# How a nanobody meets bacterial ribosomal protein uL23: reading the interface swap by swap

## The target and its site

The target is the large ribosomal subunit protein uL23 from Bacteria, a protein that sits near the exit of the ribosome's peptide tunnel. The binder is a nanobody of 117 residues. Both chains are numbered sequentially as shown here, so the nanobody numbers don't follow an antibody scheme.

Target sequence: MRGTLVLLRPVITERSMTETGSGRYTFEVIKDATKQEIAAAVAEAFKVDVVDVNTMTVRGKERRLGRRIGRRPDWKKAIVTIAEGQKIERYFVEGV

Starting nanobody: QVQLVESGGGLVQPGGSLRLSCAASRSLSDFNFMGWYRQAPGKERESVASHLFESVITYADSVKGRFTISRDNAKNTVYLQMNSLKPEDTAVYYCTTWEKRTREQSWGQGTQVTVSS

A model of the two together, with the target as the first chain:
């Protein structure tokens, strides 16, 4: 379908970095991405075997929009588990 | 704990065929991932073919067009049909599964495939 375009960015936090030790990698994905599309995209992009994908909708944070209170758009998060003994080498590039 | 029992390995001439079987002790619906890996002497274990979510099938480039992974849910069995075998396919072949509830990967004991004249 859309190949690797379903992967928008890695989600880098202290928690997500810790989970890479257990083979779990967190990404923001397009809202209508299926687990199958996400798995195929990660496998192609990083040349790893994907063994599981869990997705969830993250509610957008409240923010001020001029004189009104608004909400950032919801976004979709995916936690991708890869096969034992594999890694995604460039998943988390430390910030600048 | 799932038990995985491989069978179907053996000695075969180049160009021949073998079908490997991996019988699981539980329903295949318990596993998101089932696959075949192989390890030749002096080499790292490598992925050969895999089946994810019953719909995403992946093959190593070296086996595309020659090997076919399949499953029989009624028999709790995963297969690897290996055609046009080459000496380079000589390895111990391992079945592996990843169980979604326990988040554990399990391995069979392996079955030897030897391709030689």
């Amino acid at each position: 379908m859309r190949g690797t375009l379903v992967l928008l960015r890695p989600v880098i936090t202290e928690r997500s970095m810790t989970e890479t030790g257990s083979g779990r990698y967190t990404f923001e994905v397009i809202k209508d991405a299926t687990k199958q599309e996400i798995a195929a995209a990660v496998a192609e992009a990083f040349k790893v075997d994907v063994v599981d994908v869990n997705t969830m909708t993250v509610r957008g944070k409240e923010r001020r929009l001029g004189r009104r209170i608004g909400r950032r758009p919801d976004w979709k998060k995916a936690i991708v588990t890869i096969a034992e003994g594999q890694k995604i080498e460039r998943y988390f590039v430390e910030g600048v | 704990q799932v038990q995985l029992v491989e069978s179907g390995g053996g000695l075969v001439q180049p160009g021949g065929s073998l079908r490997l079987s991996c019988a699981a002790s539980r329903s295949l619906s318990d596993f998101n991932f089932m696959g075949w890996y192989r390890q030749a002497p002096g080499k790292e274990r490598e992925s050969v073919a895999s089946h994810l979510f019953e719909s995403v099938i992946t093959y190593a480039d070296s086996v595309k067009g020659r090997f076919t992974i399949s499953r029989d849910n009624a028999k709790n069995t995963v297969y690897l049909q290996m055609n046009s075998l080459k000496p380079e396919d000589t390895a111990v072949y391992y079945c592996t599964t990843w169980e979604k509830r326990t988040r554990e990967q399990s391995w069979g004991q392996g079955t030897q495939v030897t391709v030689s004249s």

The site centers on a stretch of the target running from Asp49 to Asn54, which begins as a loop and continues as a strand. Val50, Val51 and Val53 make it greasy, while Asp49 and Asp52 make it acidic. On one side lies a helix with Lys35, Gln36, Ala39 and Ala40. On the other are Thr81 and a loop from Ala83 to Gln86. Arg24 adds a positive charge at the edge.

In the starting pose, the nanobody's CDR1 and CDR2 covered the valines and the helix, and CDR3 reached Thr81, Arg24 and Glu84. Every pose and every ranking below came out of a structure prediction model; no assay has tested any of it. Each trial made two swaps in the parent sequence, meaning the best-ranked design up to that point.

## CDR1 and CDR2 over Val50 and Val51

Trial 1 made the swaps F33L in CDR1 and L52R in CDR2. The result ranked far lower than the parent sequence, which stayed in place. Phe33 had been resting against the target's Val51, and Leu52 against Val50 and Val51. The model could not place the variant with confidence, so there were no new contacts to read. A likely reason is that L52R put a positive charge where a greasy side chain had faced two valines, though F33L was never separated from it.

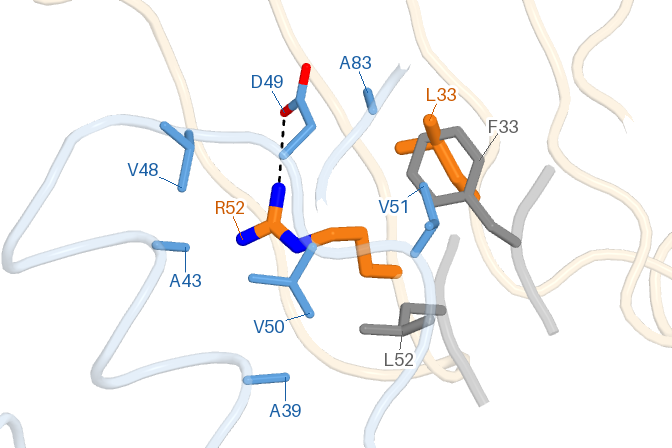
Trial 1, L52R and F33L: old side chains in gray, new ones in orange, and target residues including Val50 and Val51 in blue. Only one of the repeated predictions is pictured each time, with dashes for its possible hydrogen bonds; a bond that most other predictions lack is treated as absent in the text.

Trial 2 paired V56N in CDR2 with Q105Y in CDR3. By the model, this variant was less likely to bind, and the parent sequence was kept. Val56 had touched the target's Gln36. At the other end of the interface, the side chain of Gln105 had hydrogen bonded to the backbone of Glu84 and lain against that residue. Neither contact could be traced in the variant, whose pose was uncertain. Tyrosine is much bulkier than glutamine, so crowding near Glu84 may have contributed.

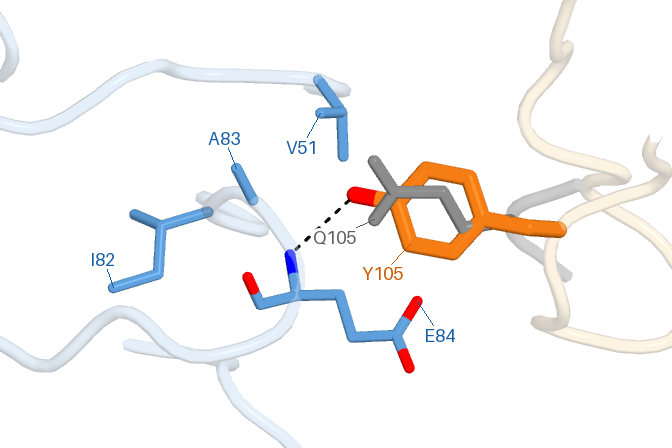
Trial 2, Q105Y beside the target's Ala83 and Glu84.

Trial 3 brought in N32W in CDR1 and S55H in CDR2. It was predicted to weaken binding by a large margin, so neither swap was carried forward. Asn32 had hydrogen bonded to the target's Asp52, while Ser55 had only grazed Gln36. With no trustworthy pose for the variant, the best guess is that the large tryptophan was a poor replacement for a small polar side chain next to Asp52.

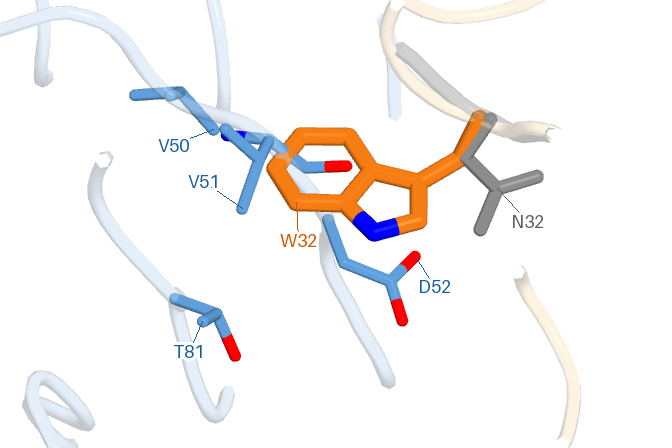
Trial 3, N32W laid onto the earlier design's pose, near the target's Val51 and Asp52.

Trial 4 returned to two of these positions with N32D and L52N. The variant ranked lower than the parent sequence, which again stood. The old contacts at stake were the hydrogen bond from Asn32 to the target's Asp52 and the packing of Leu52 on Val50 and Val51. The model did not settle on a new arrangement. Asparagine is polar, so it was probably a weak substitute for leucine against the valines; N32D, which brings an acid toward an acid, could also have hurt.

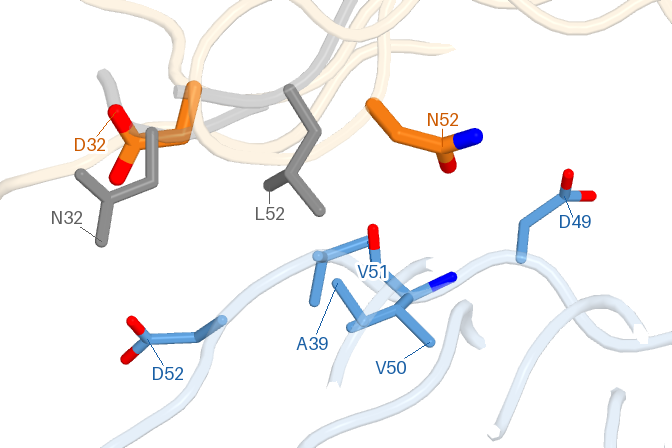
Trial 4, L52N and N32D with the target's Val50, Val51 and Asp52.

Trial 5 stayed in CDR2, with L52D and F53V. By the model, the pair was far less likely to bind, and the parent sequence did not change. Leu52 had covered Val50 and Val51, and its neighbor Phe53 had spread over the target's Lys35, Asp52 and Val53. No confident contacts came back for either new residue. The swap to aspartate probably cost the most, since it set a charge against greasy valines, but the loss of the Phe53 ring came with it.

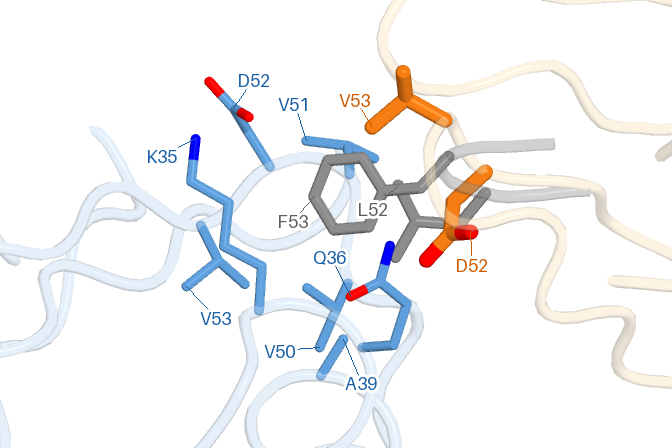
Trial 5, F53V and L52D laid onto the earlier design's pose, with the target's Lys35, Val50, Val51 and Val53.

## Position 33 and the CDR3 contacts

Trial 6 combined F33Y in CDR1 with W98F in CDR3. This variant ranked higher and became the new parent sequence, so Tyr33 and Phe98 were carried forward. The contacts changed very little. Tyr33 still packed on the target's Val51, and Phe98 still touched Val51, Asp52 and Thr81, just as Trp98 had. Asn32 also came to rest against Asp52. Both swaps kept an aromatic ring in place, which may be why the interface tolerated them, but the contacts don't show where the gain came from.

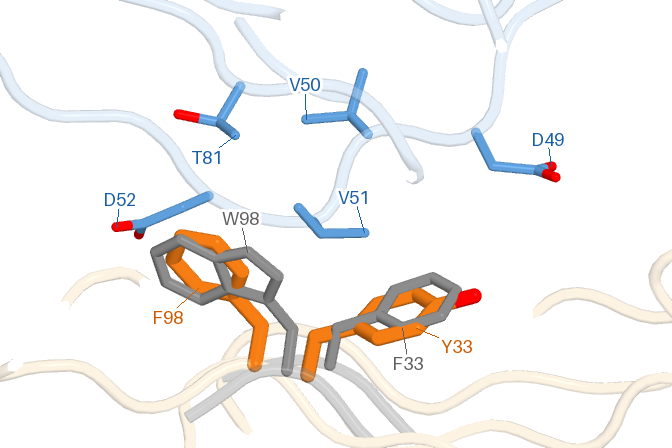
Trial 6, W98F and F33Y around the target's Val51, Asp52 and Thr81.

Trial 7 made the swaps N32D in CDR1 and R103Q in CDR3. It ranked far higher than its parent, and both swaps were kept. Arg103 had sat near the target's Arg24, positive beside positive; Gln103 hydrogen bonded to Arg24 instead. Relief of that repulsion is the likeliest contribution. Asp32, by contrast, lost the hydrogen bond to the target's Asp52 and left two negative charges close together, so the contacts give no reason to credit it. Elsewhere, Tyr33 gained a hydrogen bond and packing at Asp49, and Tyr37 gained a hydrogen bond to Gln86.

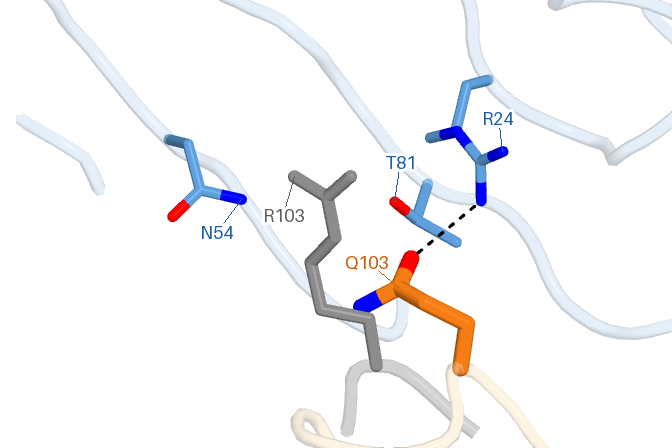
Trial 7, R103Q beside the target's Arg24, Asn54 and Thr81.

Trial 8 put lysine at two positions, Y33K and Q105K. The model predicted much weaker binding, and the parent sequence held. Tyr33 had hydrogen bonded to the target's Asp49 and packed along Asp49, Val50 and Val51. Gln105 had packed on Ala83 and Glu84, with its side chain bonded to the Glu84 backbone. The variant's pose was too uncertain to interpret. Lysine could in principle attract the nearby acids, yet it has no ring to cover the valines, which may matter more at position 33.

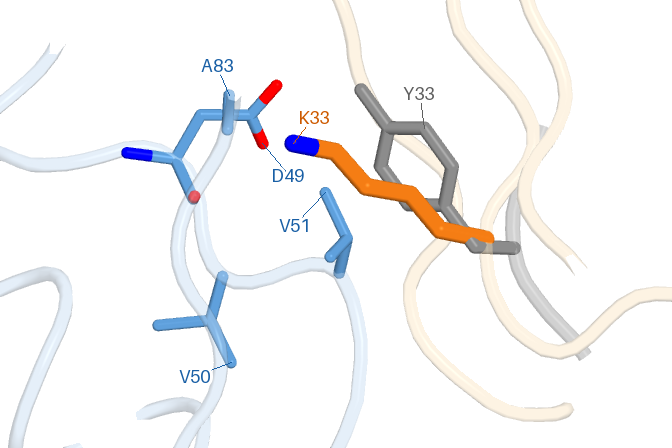
Trial 8, Y33K laid onto the earlier design's pose, near the target's Asp49, Val50 and Val51.

Trial 9 tested S50A and S55V, both in CDR2. The pair ranked far lower and was dropped. Ser50 had hydrogen bonded to the target's Asp49, whereas Ser55 had little more than brushed Gln36. No reliable pose emerged to show what replaced them. Alanine's side chain cannot hydrogen bond, so the lost link to Asp49 is a plausible cause, with S55V as an unseparated second factor.

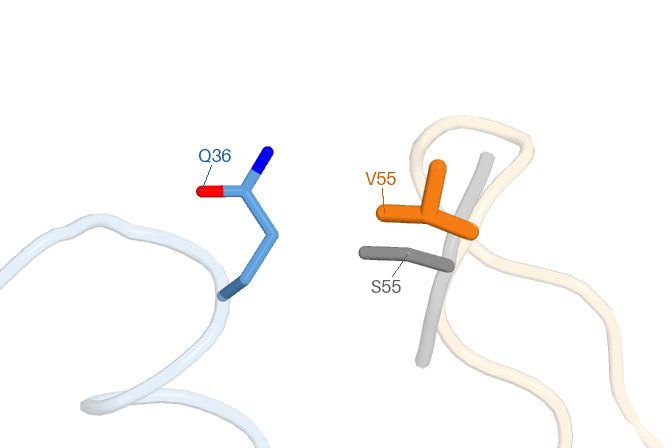
Trial 9, S55V next to the target's Gln36.

Trial 10 joined Y33D in CDR1 to F98S in CDR3. By the model, the result was far less likely to bind than the parent sequence, which remained. Tyr33 had contacted Asp49, Val50 and Val51, and Phe98 had packed on Val51, Asp52 and Thr81. The prediction offered no dependable replacement for either set. Together the swaps removed both aromatic rings that met at Val51, which is probably reason enough.

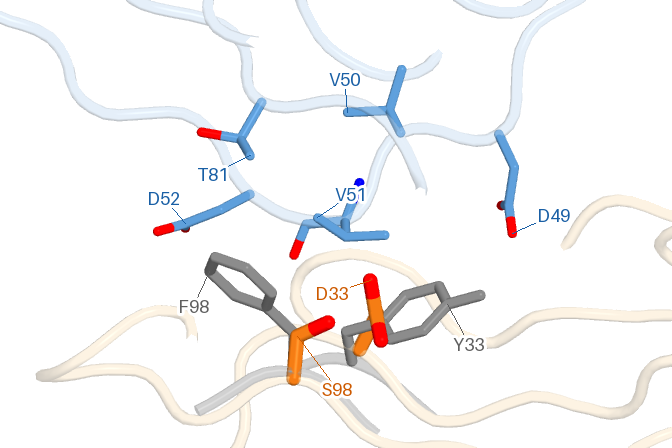
Trial 10, Y33D and F98S laid onto the earlier design's pose, around the target's Asp49, Val51 and Thr81.

Trial 11 made two milder-looking swaps, Y33F and F53I. It was nonetheless predicted to weaken binding greatly, and the parent sequence stayed. Y33F removed only the hydroxyl, and with it the means for the side chain to hydrogen bond to the target's Asp49. F53I replaced a flat ring that had lain across Lys35, Gln36, Asp52 and Val53. The variant had no well-defined pose. The missing hydroxyl or the missing ring could each explain part of the drop.

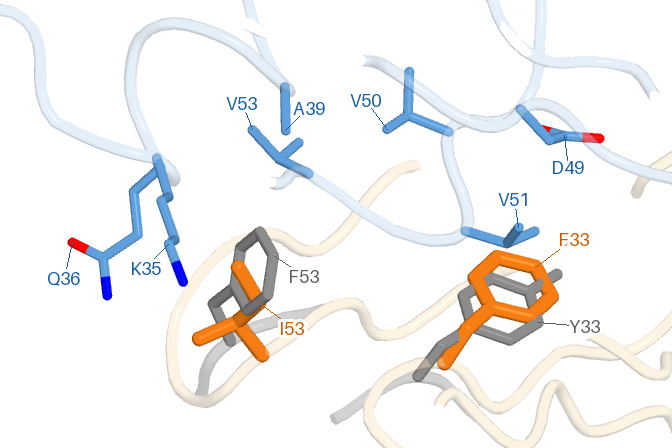
Trial 11, Y33F and F53I with the target's Lys35, Gln36, Asp49 and Val53.

Trial 12 repeated Y33F, this time with K100N in CDR3. Again the variant ranked far lower, and nothing was carried forward. Lys100 had formed a salt bridge with the target's Asp52 and packed on it, despite sitting near the positive Lys35. Where Asn100 would have gone remained unclear. Asparagine carries no charge and cannot make that salt bridge, a likely loss on top of whatever Y33F cost.

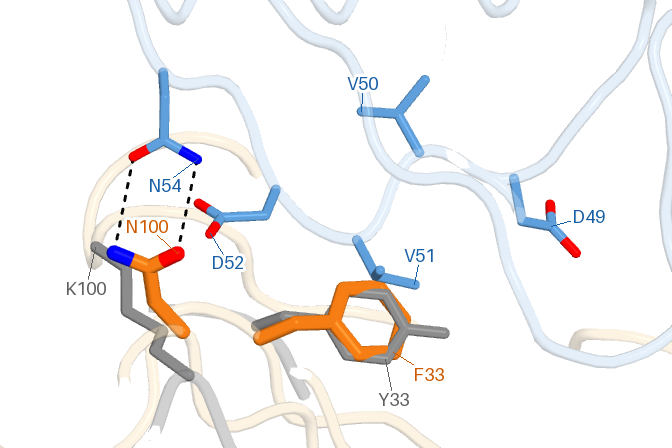
Trial 12, Y33F and K100N near the target's Asp49, Val51 and Asp52.

## CDR2 beside Asp49 and Gln36, and the CDR3 edge

Trial 13 introduced M34V in CDR1 and S50N in CDR2. It ranked higher, so Val34 and Asn50 joined the parent sequence. Asn50 kept the hydrogen bond to the target's Asp49 and also packed against it, perhaps because asparagine is longer than serine while still polar. Ser47 gained a hydrogen bond to Asp49 too. In exchange, Tyr33 gave up its contacts with Asp49 and Val50, keeping only Val51. Position 34 had no steady contact with the target before or after, so the effect of M34V can't be read from the interface.

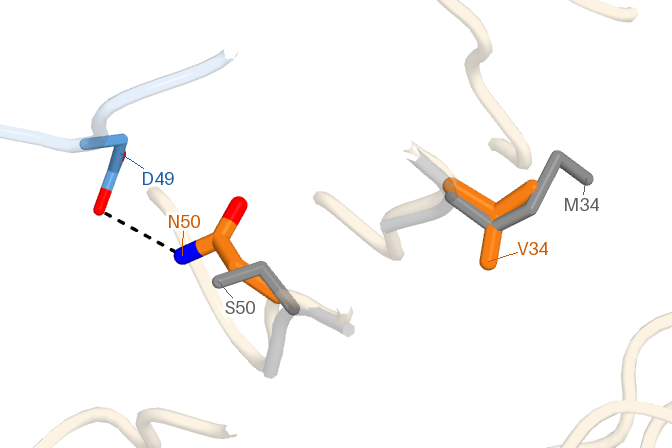
Trial 13, S50N and M34V, with the target's Asp49.

Trial 14 tried Y33H in CDR1 with V56Q in CDR2. The model ranked it far below the parent sequence, which was retained. Tyr33 had been packing on the target's Val51, and Val56 on Gln36 and Ala40. The new side chains could not be located with any confidence. Histidine's ring is smaller and more polar than tyrosine's, so it may have covered Val51 less well.

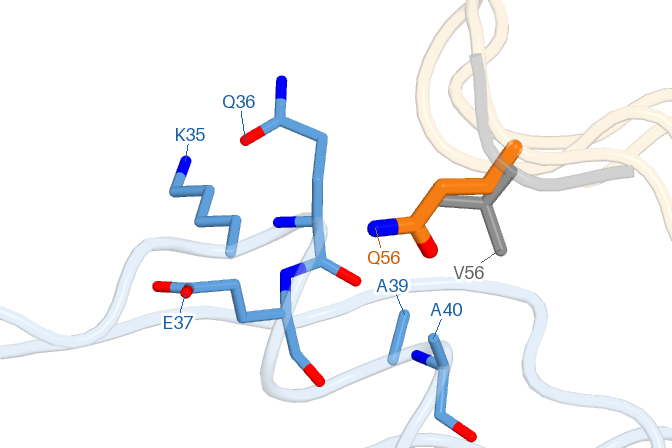
Trial 14, V56Q laid onto the earlier design's pose, near the target's Gln36 and Ala40.

Trial 15 kept Y33H but paired it with V56L. Binding was once more predicted to be much weaker, and the parent sequence was unchanged. The contacts at risk were the same ones as in trial 14, and the variant's pose was equally unsure. Leucine is greasy like valine, so polarity at position 56 can't account for both results. Y33H, shared by the two trials, may explain both, though the extra length of glutamine and leucine is another possibility.

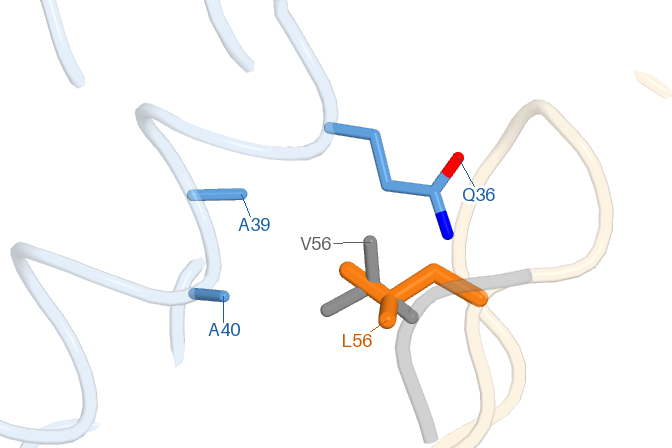
Trial 15, V56L against the target's Gln36, Ala39 and Ala40.

Trial 16 swapped two CDR3 residues, F98H and Q105Y. The variant was far less likely to bind, by the model, and neither swap was kept. Phe98 had packed on the target's Val51, Asp52 and Thr81; Gln105 had touched Ala83 and bonded through its side chain to the Glu84 backbone. No confident pose showed those contacts surviving. Histidine is aromatic but polar, so it was probably a poorer match for Val51 than phenylalanine.

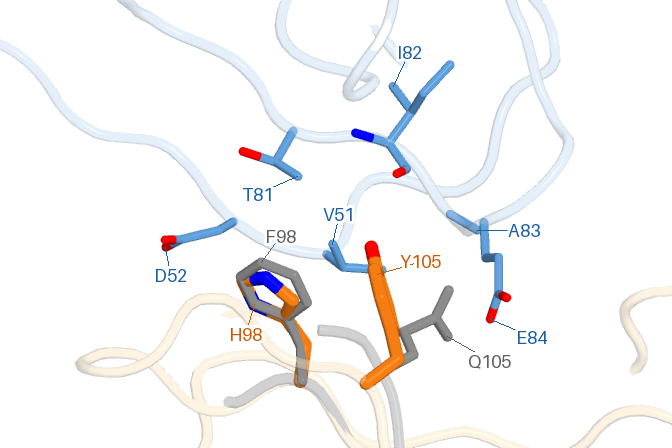
Trial 16, Q105Y and F98H laid onto the earlier design's pose, with the target's Val51, Thr81 and Glu84.

## The final design

The best-ranked design was therefore the parent sequence left by trial 13. It carries N32D, F33Y, M34V, S50N, W98F and R103Q, and it ranked far higher than the starting nanobody, with a confidently predicted interface.

Final nanobody: QVQLVESGGGLVQPGGSLRLSCAASRSLSDFDYVGWYRQAPGKERESVANHLFESVITYADSVKGRFTISRDNAKNTVYLQMNSLKPEDTAVYYCTTFEKRTQEQSWGQGTQVTVSS

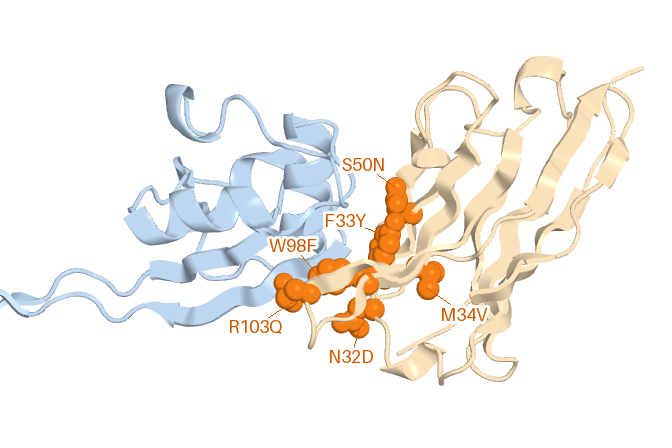
The whole final complex, with the target in pale blue, the binder in pale orange, and the side chains that differ from the start as orange spheres.

## What this target wants from a binder

The predictions favor a greasy, aromatic center over the target's Val50 and Val51. Leucine at position 52 looked hard to replace: arginine, asparagine and aspartate all ranked lower, each alongside another swap. Position 98 accepted tryptophan or phenylalanine, while serine and histidine fell far behind in their pairs. At position 33, tyrosine is the favored choice, and every later swap away from it failed in company. Phenylalanine at 53 is also worth keeping, since valine and isoleucine both came with large drops.

Around that center, the predictions favor polar side chains matched to their neighbors. Asparagine at 50 suits Asp49, lysine at 100 suits Asp52, and glutamine at 103 suits Arg24 better, on paper, than an arginine that repels it. Glutamine at 105 fits the Glu84 backbone, and neither tyrosine nor lysine did well there. Valine at 56 is the safe choice beside Gln36 and Ala40, though its partners blur that lesson.

What to avoid is a charge facing the valines, or a positive charge beside Arg24. Position 32 remains open: aspartate belongs to the best design, yet it sits near the target's Asp52, and it was never tested alone. Tyr37, Ser47 and Trp107 also hydrogen bond to the target in the final model, but no trial changed them, so their importance is unknown.